Designing a minibinder for a fungal glutathione S-transferase

The target is the C-terminal domain of a probable glutathione S-transferase from Coccidioides immitis. The site is a mostly helical surface, with a hydrophobic center bordered by polar and charged side chains.

Target sequence: NPVARAHVRTICNIIACDVQPVTNLKIQKKVKALDGDPTVWSRDLATQGFGAVEKLLELSAGRFCVGDEITLADVCLVPAVWAAERVGMDLARFPITKRVFEEMLKEEAVQKAHWQKQEDTPE

Starting binder, 76 residues: MTKEDLEEMKKLAEIRINKNDFSFEDYSDEELKEMLRKAFPKAFKKIKTKKDMLYTMIRALGIINRVSQGEKPKLN

In silico complex, binder last:
Amino acid sequence: NPVARAHVRTICNIIACDVQPVTNLKIQKKVKALDGDPTVWSRDLATQGFGAVEKLLELSAGRFCVGDEITLADVCLVPAVWAAERVGMDLARFPITKRVFEEMLKEEAVQKAHWQKQEDTPE
Amino acid sequence: MTKEDLEEMKKLAEIRINKNDFSFEDYSDEELKEMLRKAFPKAFKKIKTKKDMLYTMIRALGIINRVSQGEKPKLN
Repeated sequence: NPVARAHVRTICNIIACDVQPVTNLKIQKKVKALDGDPTVWSRDLATQGFGAVEKLLELSAGRFCVGDEITLADVCLVPAVWAAERVGMDLARFPITKRVFEEMLKEEAVQKAHWQKQEDTPE
Repeated sequence: MTKEDLEEMKKLAEIRINKNDFSFEDYSDEELKEMLRKAFPKAFKKIKTKKDMLYTMIRALGIINRVSQGEKPKLN
């Protein structure tokens, strides 16, 4: 489905190209050197980026980011949410994103990929 | 997920590696990017099922995100 593929690519591109580069370590160090708070900086920009993602999900989401099947958009979304949570972004502000993220967490493979927690029982 | 989705994922991972400006005192940006590239292809060699693909892709992107945010790489 060409429309569905376009939604997938757009969501992935926002995450990979617009959110992640402005929250990286080099930018964080620049913020700190200017007497700013790099965590607040990263949180604010992640929040703005997920605002854009939430708007796209209003158009495309079913059970997952685009319809009812796991796509590359979901694969990109999960680690991006984890990174945003590390800097304190409030996921509750983005209900569709939160719902899709939680649906992805039901997958055992996703739980096992979690960067911080690996002690799931049962396996 | 299809073979086309896997190739698109690799392309997006390369974009993120190349657009992230990594800077650790002990490593140059190019050394960090190369370490991430080695880890990425190594992880994808173990994929046999869709669940393996999902796990591997999410873990690889998670590592890239953590390194870009200042964690020291543990990549071989």

The binder's third helix lays Leu54, Met57, Ile58 and Leu61 across the target patch around Val75, Pro79 and Val110, while its first helix meets target Leu72 and Ala16. All structures and binding outcomes here come from computation, not measurement. Every change is to the binder, and each design is built on and compared with the best design so far.

1. What happens when Asp21 changes to Glu? This loop residue forms a salt bridge with target Lys26. Predicted binding is weaker, and the binder cannot be placed reliably. Since the charge is the same, the loop may depend on the shorter reach of Asp. The starting design stays.

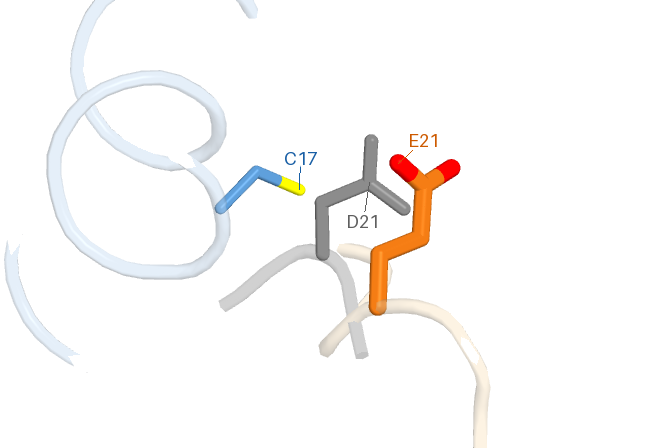
Asp21 to Glu is shown with target Cys17, the old binder overlaid on the new pose, with the old side chain gray, the new one orange and the target blue. Here and below, any dashes link polar atoms that lie close in one sampled model; the text counts only contacts that most of the models share.

2. How does Gly62 to Val fare? In the third helix, the glycine only grazes target Pro79. The change is predicted to strengthen binding and is carried forward. Val62 rests against target Pro79 and Trp82, probably filling a hydrophobic space that glycine leaves empty. Binder Gln69 also gains hydrogen bonds to target Thr23 and Gln28.

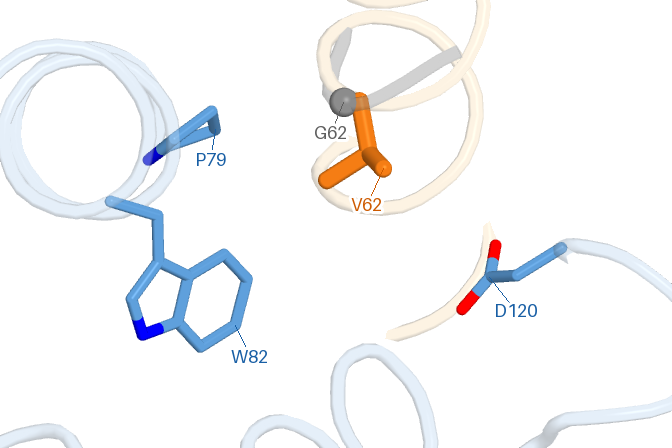
Gly62 to Val, with target Pro79, Trp82 and Asp120.

3. What about Met1 to Leu, Tyr55 to Leu and Lys74 to Arg? Met1 touches target Ile70, Tyr55 lies against target Lys112 and Ala113, and Lys74 skims the target's tail. This design scores far below the Val62 design, with no dependable pose. Losing the broad aromatic ring may matter, but the changes cannot be separated.

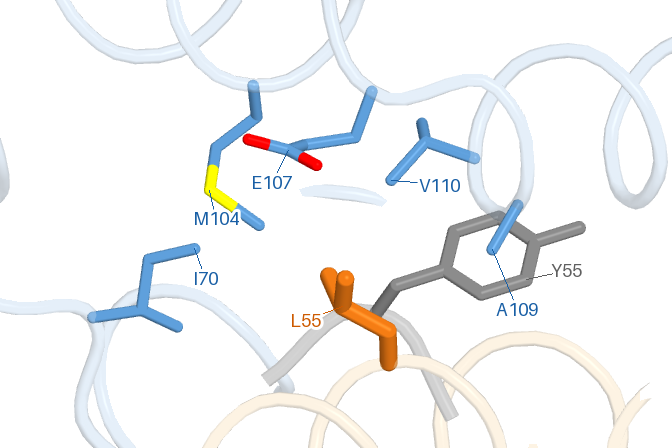
Tyr55 to Leu in an overlay, with target Ile70, Ala109 and Val110.

4. What follows from Asp5 to Ser, Met57 to Val and Lys74 to His? Only Met57 has a firm contact, with target Val75. Predicted binding is much weaker and the placement is uncertain. One possible cause is that short, branched Val cannot reach as far as Met.

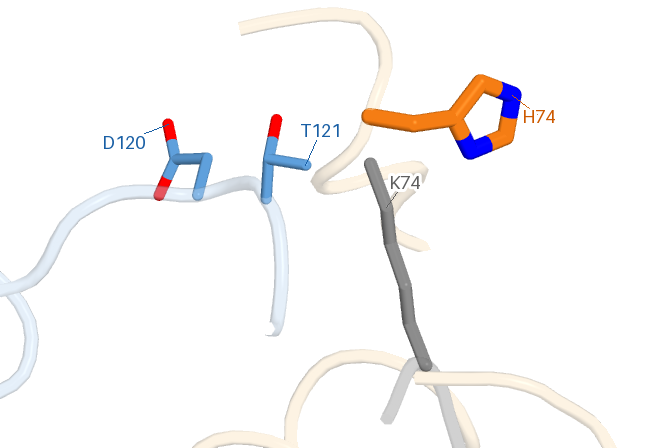
Lys74 to His in an overlay, with target Asp120 and Thr121.

5. How do Arg59 to Lys, Asn65 to Tyr and Gln69 to Arg affect the third helix's binding? Arg59 forms salt bridges with target Glu119 and Asp120, Asn65 brushes target Gln20, and Gln69 hydrogen-bonds to target Thr23 and Gln28. The set is expected to hurt. Tyr65 gains packing around target Pro79, but Arg69 gives up the hydrogen bonds and sits beside target Arg86, where like charges probably repel.

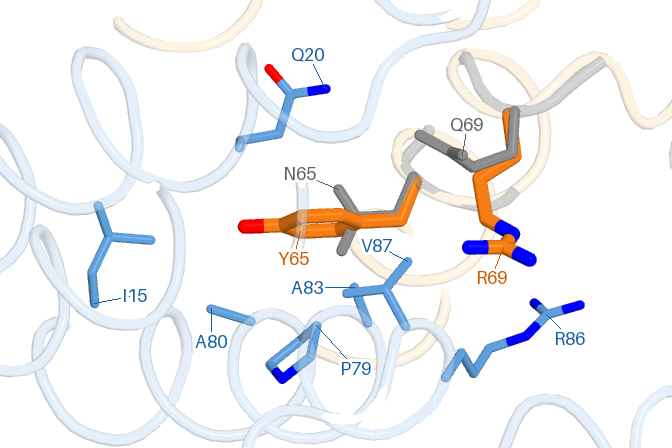
Gln69 to Arg and Asn65 to Tyr, with target Gln20, Pro79 and Arg86.

6. What does Arg59 to Lys do alone? Besides its salt bridges, Arg59 bonds to the target backbone at Ala113 and Glu119. Predicted binding is about the same, and Arg stays. Lys59 touches target Gln118 instead, while binder Lys74 pairs with target Asp120. The previous loss therefore more likely involves position 65 or 69.

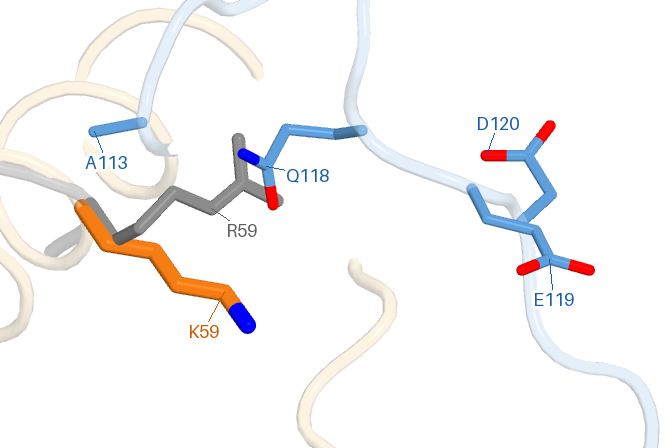
Arg59 to Lys, with target Gln118, Glu119 and Asp120.

7. What comes of reversing a charge with Lys51 to Glu? This third-helix lysine pairs with target Glu108. The design scores level with the best design so far and is not kept. Glu51 hardly reaches the target, so the salt bridge seems dispensable, or is offset by new ones from the first helix.

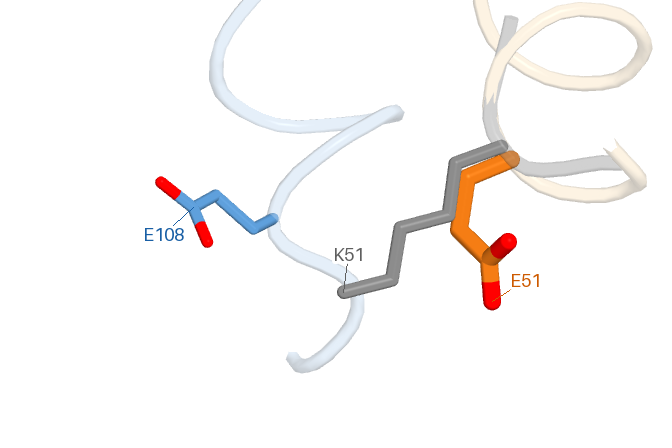
Lys51 to Glu, with target Glu108.

8. What if Leu54 and Met57 both change to Tyr, and Asn65 to Gln? Leu54 nestles among target Ile70, Glu107, Ala109 and Val110, Met57 meets target Val75, and Asn65 makes only light contact. The changes are predicted to weaken binding greatly, and no credible pose emerges. The rings may be too bulky for these packed positions.

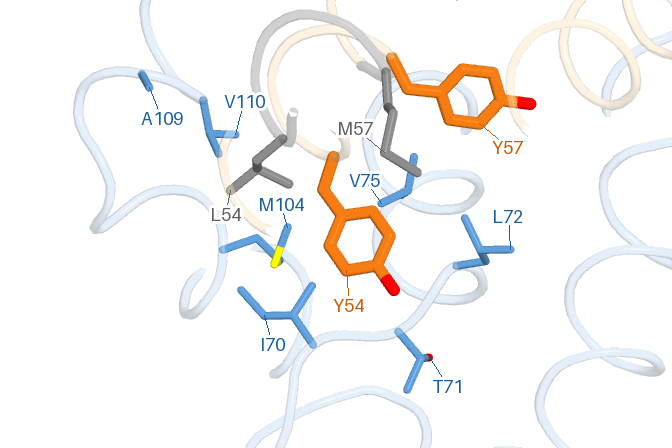
Leu54 to Tyr and Met57 to Tyr in an overlay, with target Ile70, Val75 and Val110.

9. Where do Asn20 to Val, Glu34 to Lys and Arg59 to Tyr lead? Asn20 lightly touches target Gln20 and Asn24, Glu34 has no lasting contact, and Arg59 pairs with the target's acidic tail. Predicted binding is weaker. Val20 and Lys34 make no steady contact, while Tyr59 meets target Gln118 and hydrogen-bonds to Asp120. These contacts do not single out a cause.

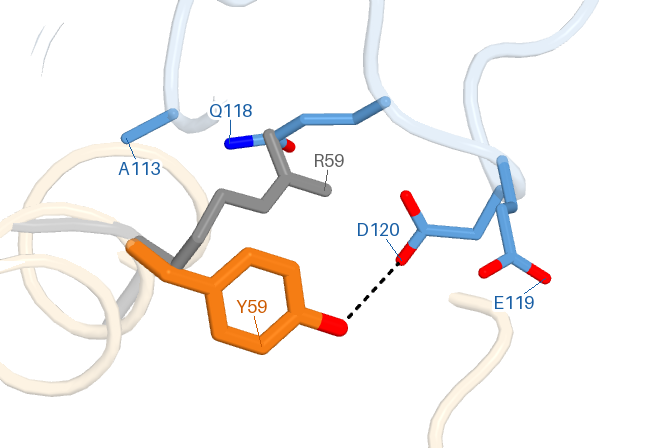
Arg59 to Tyr, with target Gln118, Glu119 and Asp120.

10. How about Arg16 to Met, Lys19 to Leu and Asn65 to Tyr? In the first helix, Arg16 lies on target Ala16 and hydrogen-bonds to Gln20, while Lys19 has no regular partner. Asn65 grazes target Gln20. The design scores far below the best design so far. Without a trustworthy pose, the cause remains open.

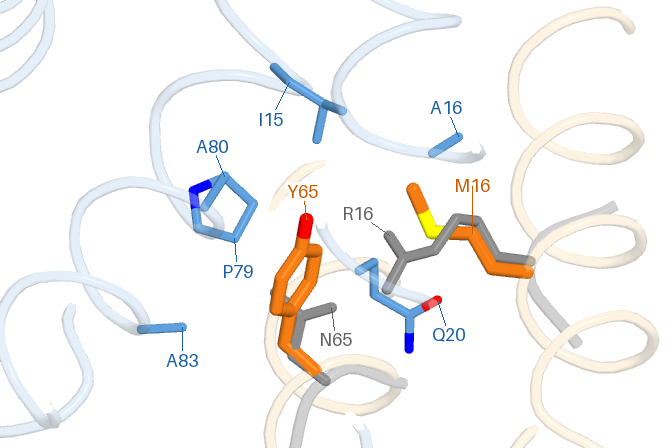
Asn65 to Tyr and Arg16 to Met in an overlay, with target Ala16, Gln20 and Pro79.

11. What is the effect of Lys51 to Tyr? The lysine's partner is again target Glu108. This change is expected to hurt badly, and the binder finds no reliable position. Because Glu is tolerated here, losing the salt bridge is an unlikely explanation. The large ring may be responsible, though no contacts show how.

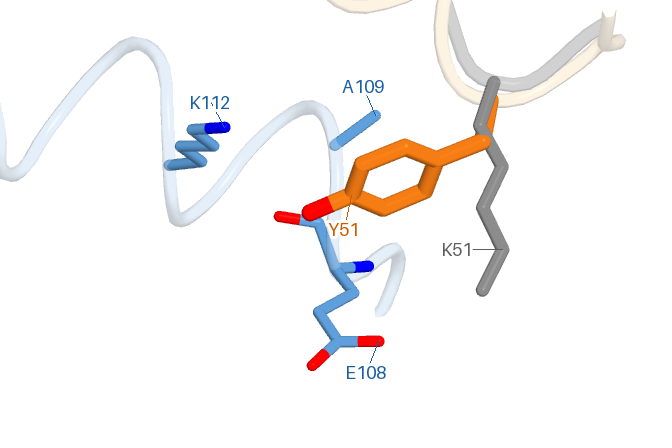
Lys51 to Tyr in an overlay, with target Glu108, Ala109 and Lys112.

12. How does the interface respond to Ile58 to Trp? Ile58 sits at its center, among target Val75, Pro79, Trp82, Val110 and Ala113. Predicted binding is far weaker, with no convincing pose. A pocket that suits Ile probably lacks room for an indole ring, however hydrophobic it is.

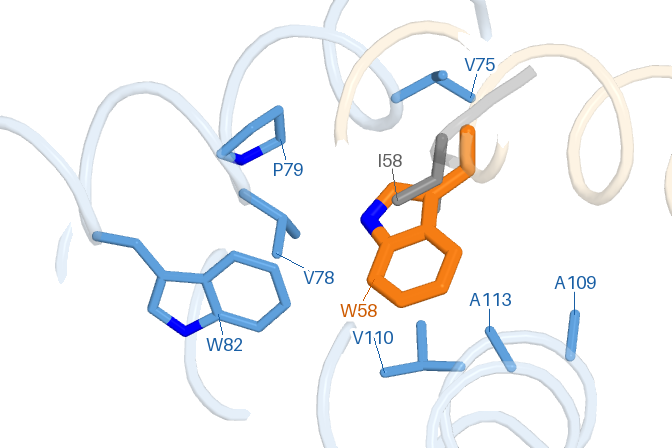
Ile58 to Trp in an overlay, with target Val75, Trp82 and Val110.

13. What results from Tyr55 to Thr, Ser68 to Thr and Lys74 to Ile? Tyr55 covers target Lys112 and Ala113, Ser68 shares a backbone hydrogen bond with target Leu25, and Lys74 brushes the target's tail. The design scores below the best design so far. Both threonines keep those contacts, and Thr55 adds a bond to the backbone of target Ala109, so the contacts do not readily explain the loss.

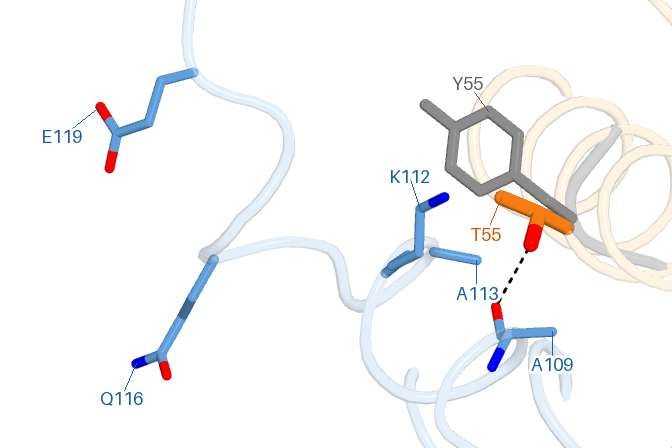
Tyr55 to Thr, with target Ala109, Lys112 and Ala113.

14. What happens with Met9 to Phe, Lys19 to Gln and Asp26 to Glu? Met9, in the first helix, touches target Leu72, and the others have no steady partners. Predicted binding is much stronger, and all three changes join Val62 in the best design so far. Phe9 spans target Leu72 and Val75, Gln19 meets target Pro21, and Glu26 stays free. Wider hydrophobic coverage by Phe is a plausible reason, though it is not tested alone.

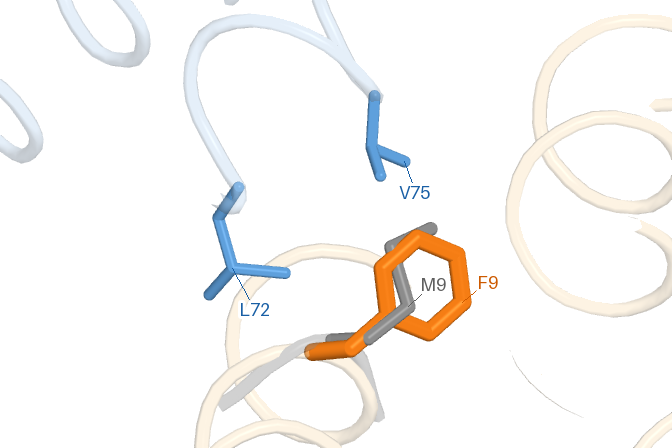
Met9 to Phe, with target Leu72 and Val75.

15. What do Gln19 to Phe, Phe24 to Ile and Asn65 to Arg bring? Gln19 rests on target Pro21, Phe24 grazes target Leu25, and Asn65 lies loosely near target Gln20. Predicted binding is essentially unchanged, and the set is not kept. Arg65 hydrogen-bonds to target Gln20 and Thr23, but Phe19 and Ile24 lose touch with the target, so gains and losses may cancel.

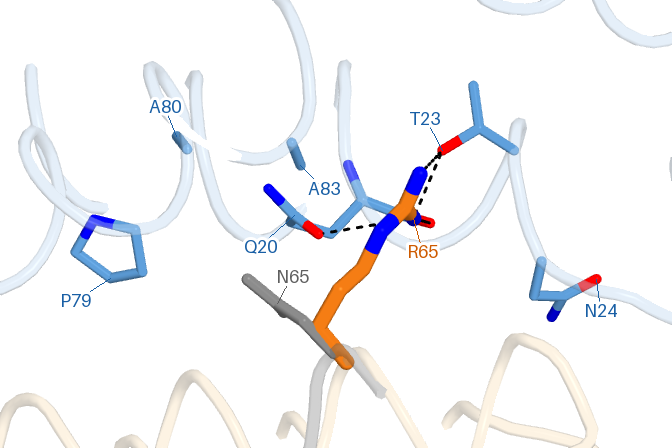
Asn65 to Arg, with target Gln20, Thr23 and Ala83.

16. How do Arg16 to Ser, Asp21 to Ser and Ser68 to Thr fare? Arg16 contacts target Ala16 and Gln20, Asp21 pairs with target Lys26, and Ser68 bonds to the backbone of target Leu25. Together they are predicted to weaken binding sharply. Ser21 and Thr68 add hydrogen bonds to target Asn24 and Gln20, respectively, but these may not repay the lost salt bridge and the lost packing on target Ala16.

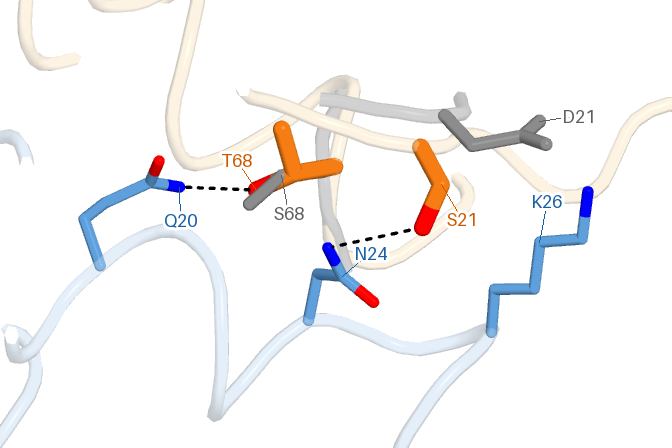
Asp21 to Ser and Ser68 to Thr, with target Gln20, Asn24 and Lys26.

17. What about Asp5 to Lys, Phe9 to Ile and Asn76 to Arg? Phe9 covers target Leu72 and Val75, while Asp5 and Asn76 only skim the target. The design scores far below the best design so far. The binder shifts, Ile9 has no stable contact, and Met1 leaves the same patch, although Arg76 hydrogen-bonds to target Gln118. This fits an anchoring role for Phe9 without proving it.

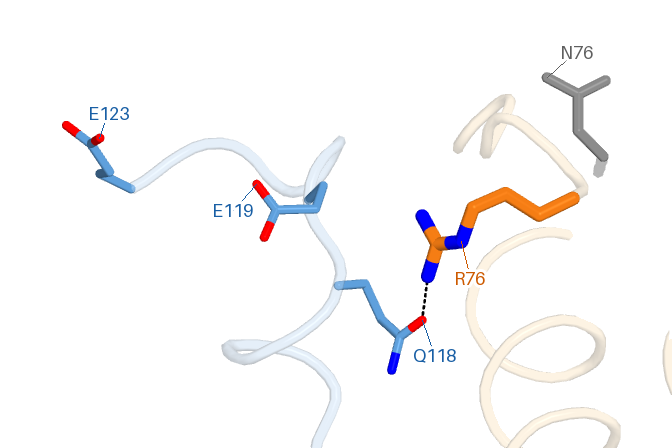
Asn76 to Arg, with target Gln118, Glu119 and Glu123.

18. What follows from Asn65 to Ile, Arg66 to Asn and Glu71 to Tyr? Asn65 brushes target Gln20 and Pro79, Arg66 forms a salt bridge with target Asp120, and Glu71 just reaches target Arg86. The set is expected to make little difference and is left behind. Ile65 packs more closely, Asn66 hydrogen-bonds to target Arg86 and Asp120, and Tyr71 meets target Pro122. Binder Gln69 loses its hydrogen bonds, perhaps offsetting these gains.

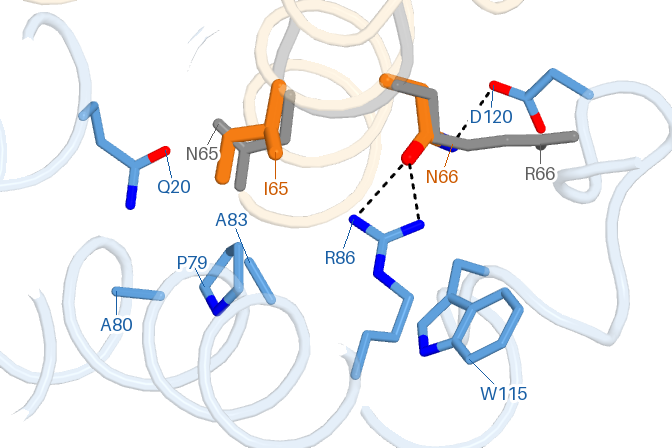
Asn65 to Ile and Arg66 to Asn, with target Gln20, Pro79, Arg86 and Asp120.

19. What comes of Arg16 to Met, Lys50 to Pro and Asp52 to Glu? Arg16 touches target Ala16 and bonds to Gln20, while the other two, early in the third helix, have no lasting target contact. Predicted binding is stronger, and the changes are kept. Met16 still lies on target Ala16, and binder Asn20 and Ser68 now hydrogen-bond to target Gln20. Pro50 and Glu52 remain off the interface, though proline might steady the start of the helix. No single change can take the credit.

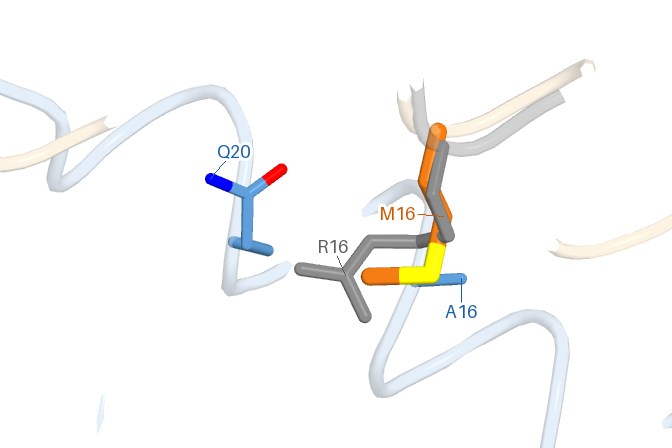
Arg16 to Met, with target Ala16 and Gln20.

Design 19 is the best overall and scores far above the start in predicted binding. It carries Phe9, Met16, Gln19, Glu26, Pro50, Glu52 and Val62.

Final sequence: MTKEDLEEFKKLAEIMINQNDFSFEEYSDEELKEMLRKAFPKAFKKIKTPKEMLYTMIRALVIINRVSQGEKPKLN

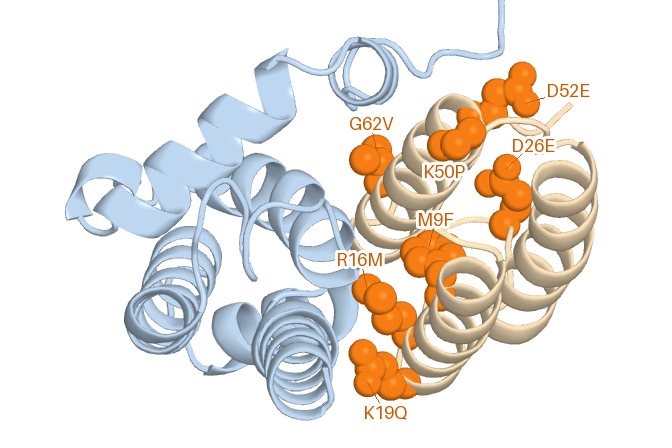
The whole final complex, with the target pale blue, the binder pale orange and side chains that differ from the start as orange spheres.

The predictions favor a binder whose third helix covers the target's hydrophobic center with moderately sized aliphatic side chains: Leu54, Met57, Ile58, Leu61 and Val62, flanked by Tyr55. Filling the space beside target Pro79 and Trp82 with Val62 is the only gain traced to a single change. In the first helix, combined changes point toward an aromatic residue at position 9 over target Leu72 and Val75, and a side chain at 16 long enough to reach target Ala16.

Around the rim, the favored binder is polar, with Asp21 beside target Lys26 and with Gln19, Asn20, Ser68 and Gln69 supplying hydrogen bonds. The salt bridges of binder positions 51 and 59 appear replaceable, and extra hydrogen bonds do not guarantee stronger predicted binding. The predictions argue against Trp at 58, Tyr at 51 and Glu at 21. Less certainly, because these changes come in groups, they also disfavor rings at 54 and 57, smaller side chains at 9, 55 and 57, Ser at 16, and a positive charge at 69 next to target Arg86.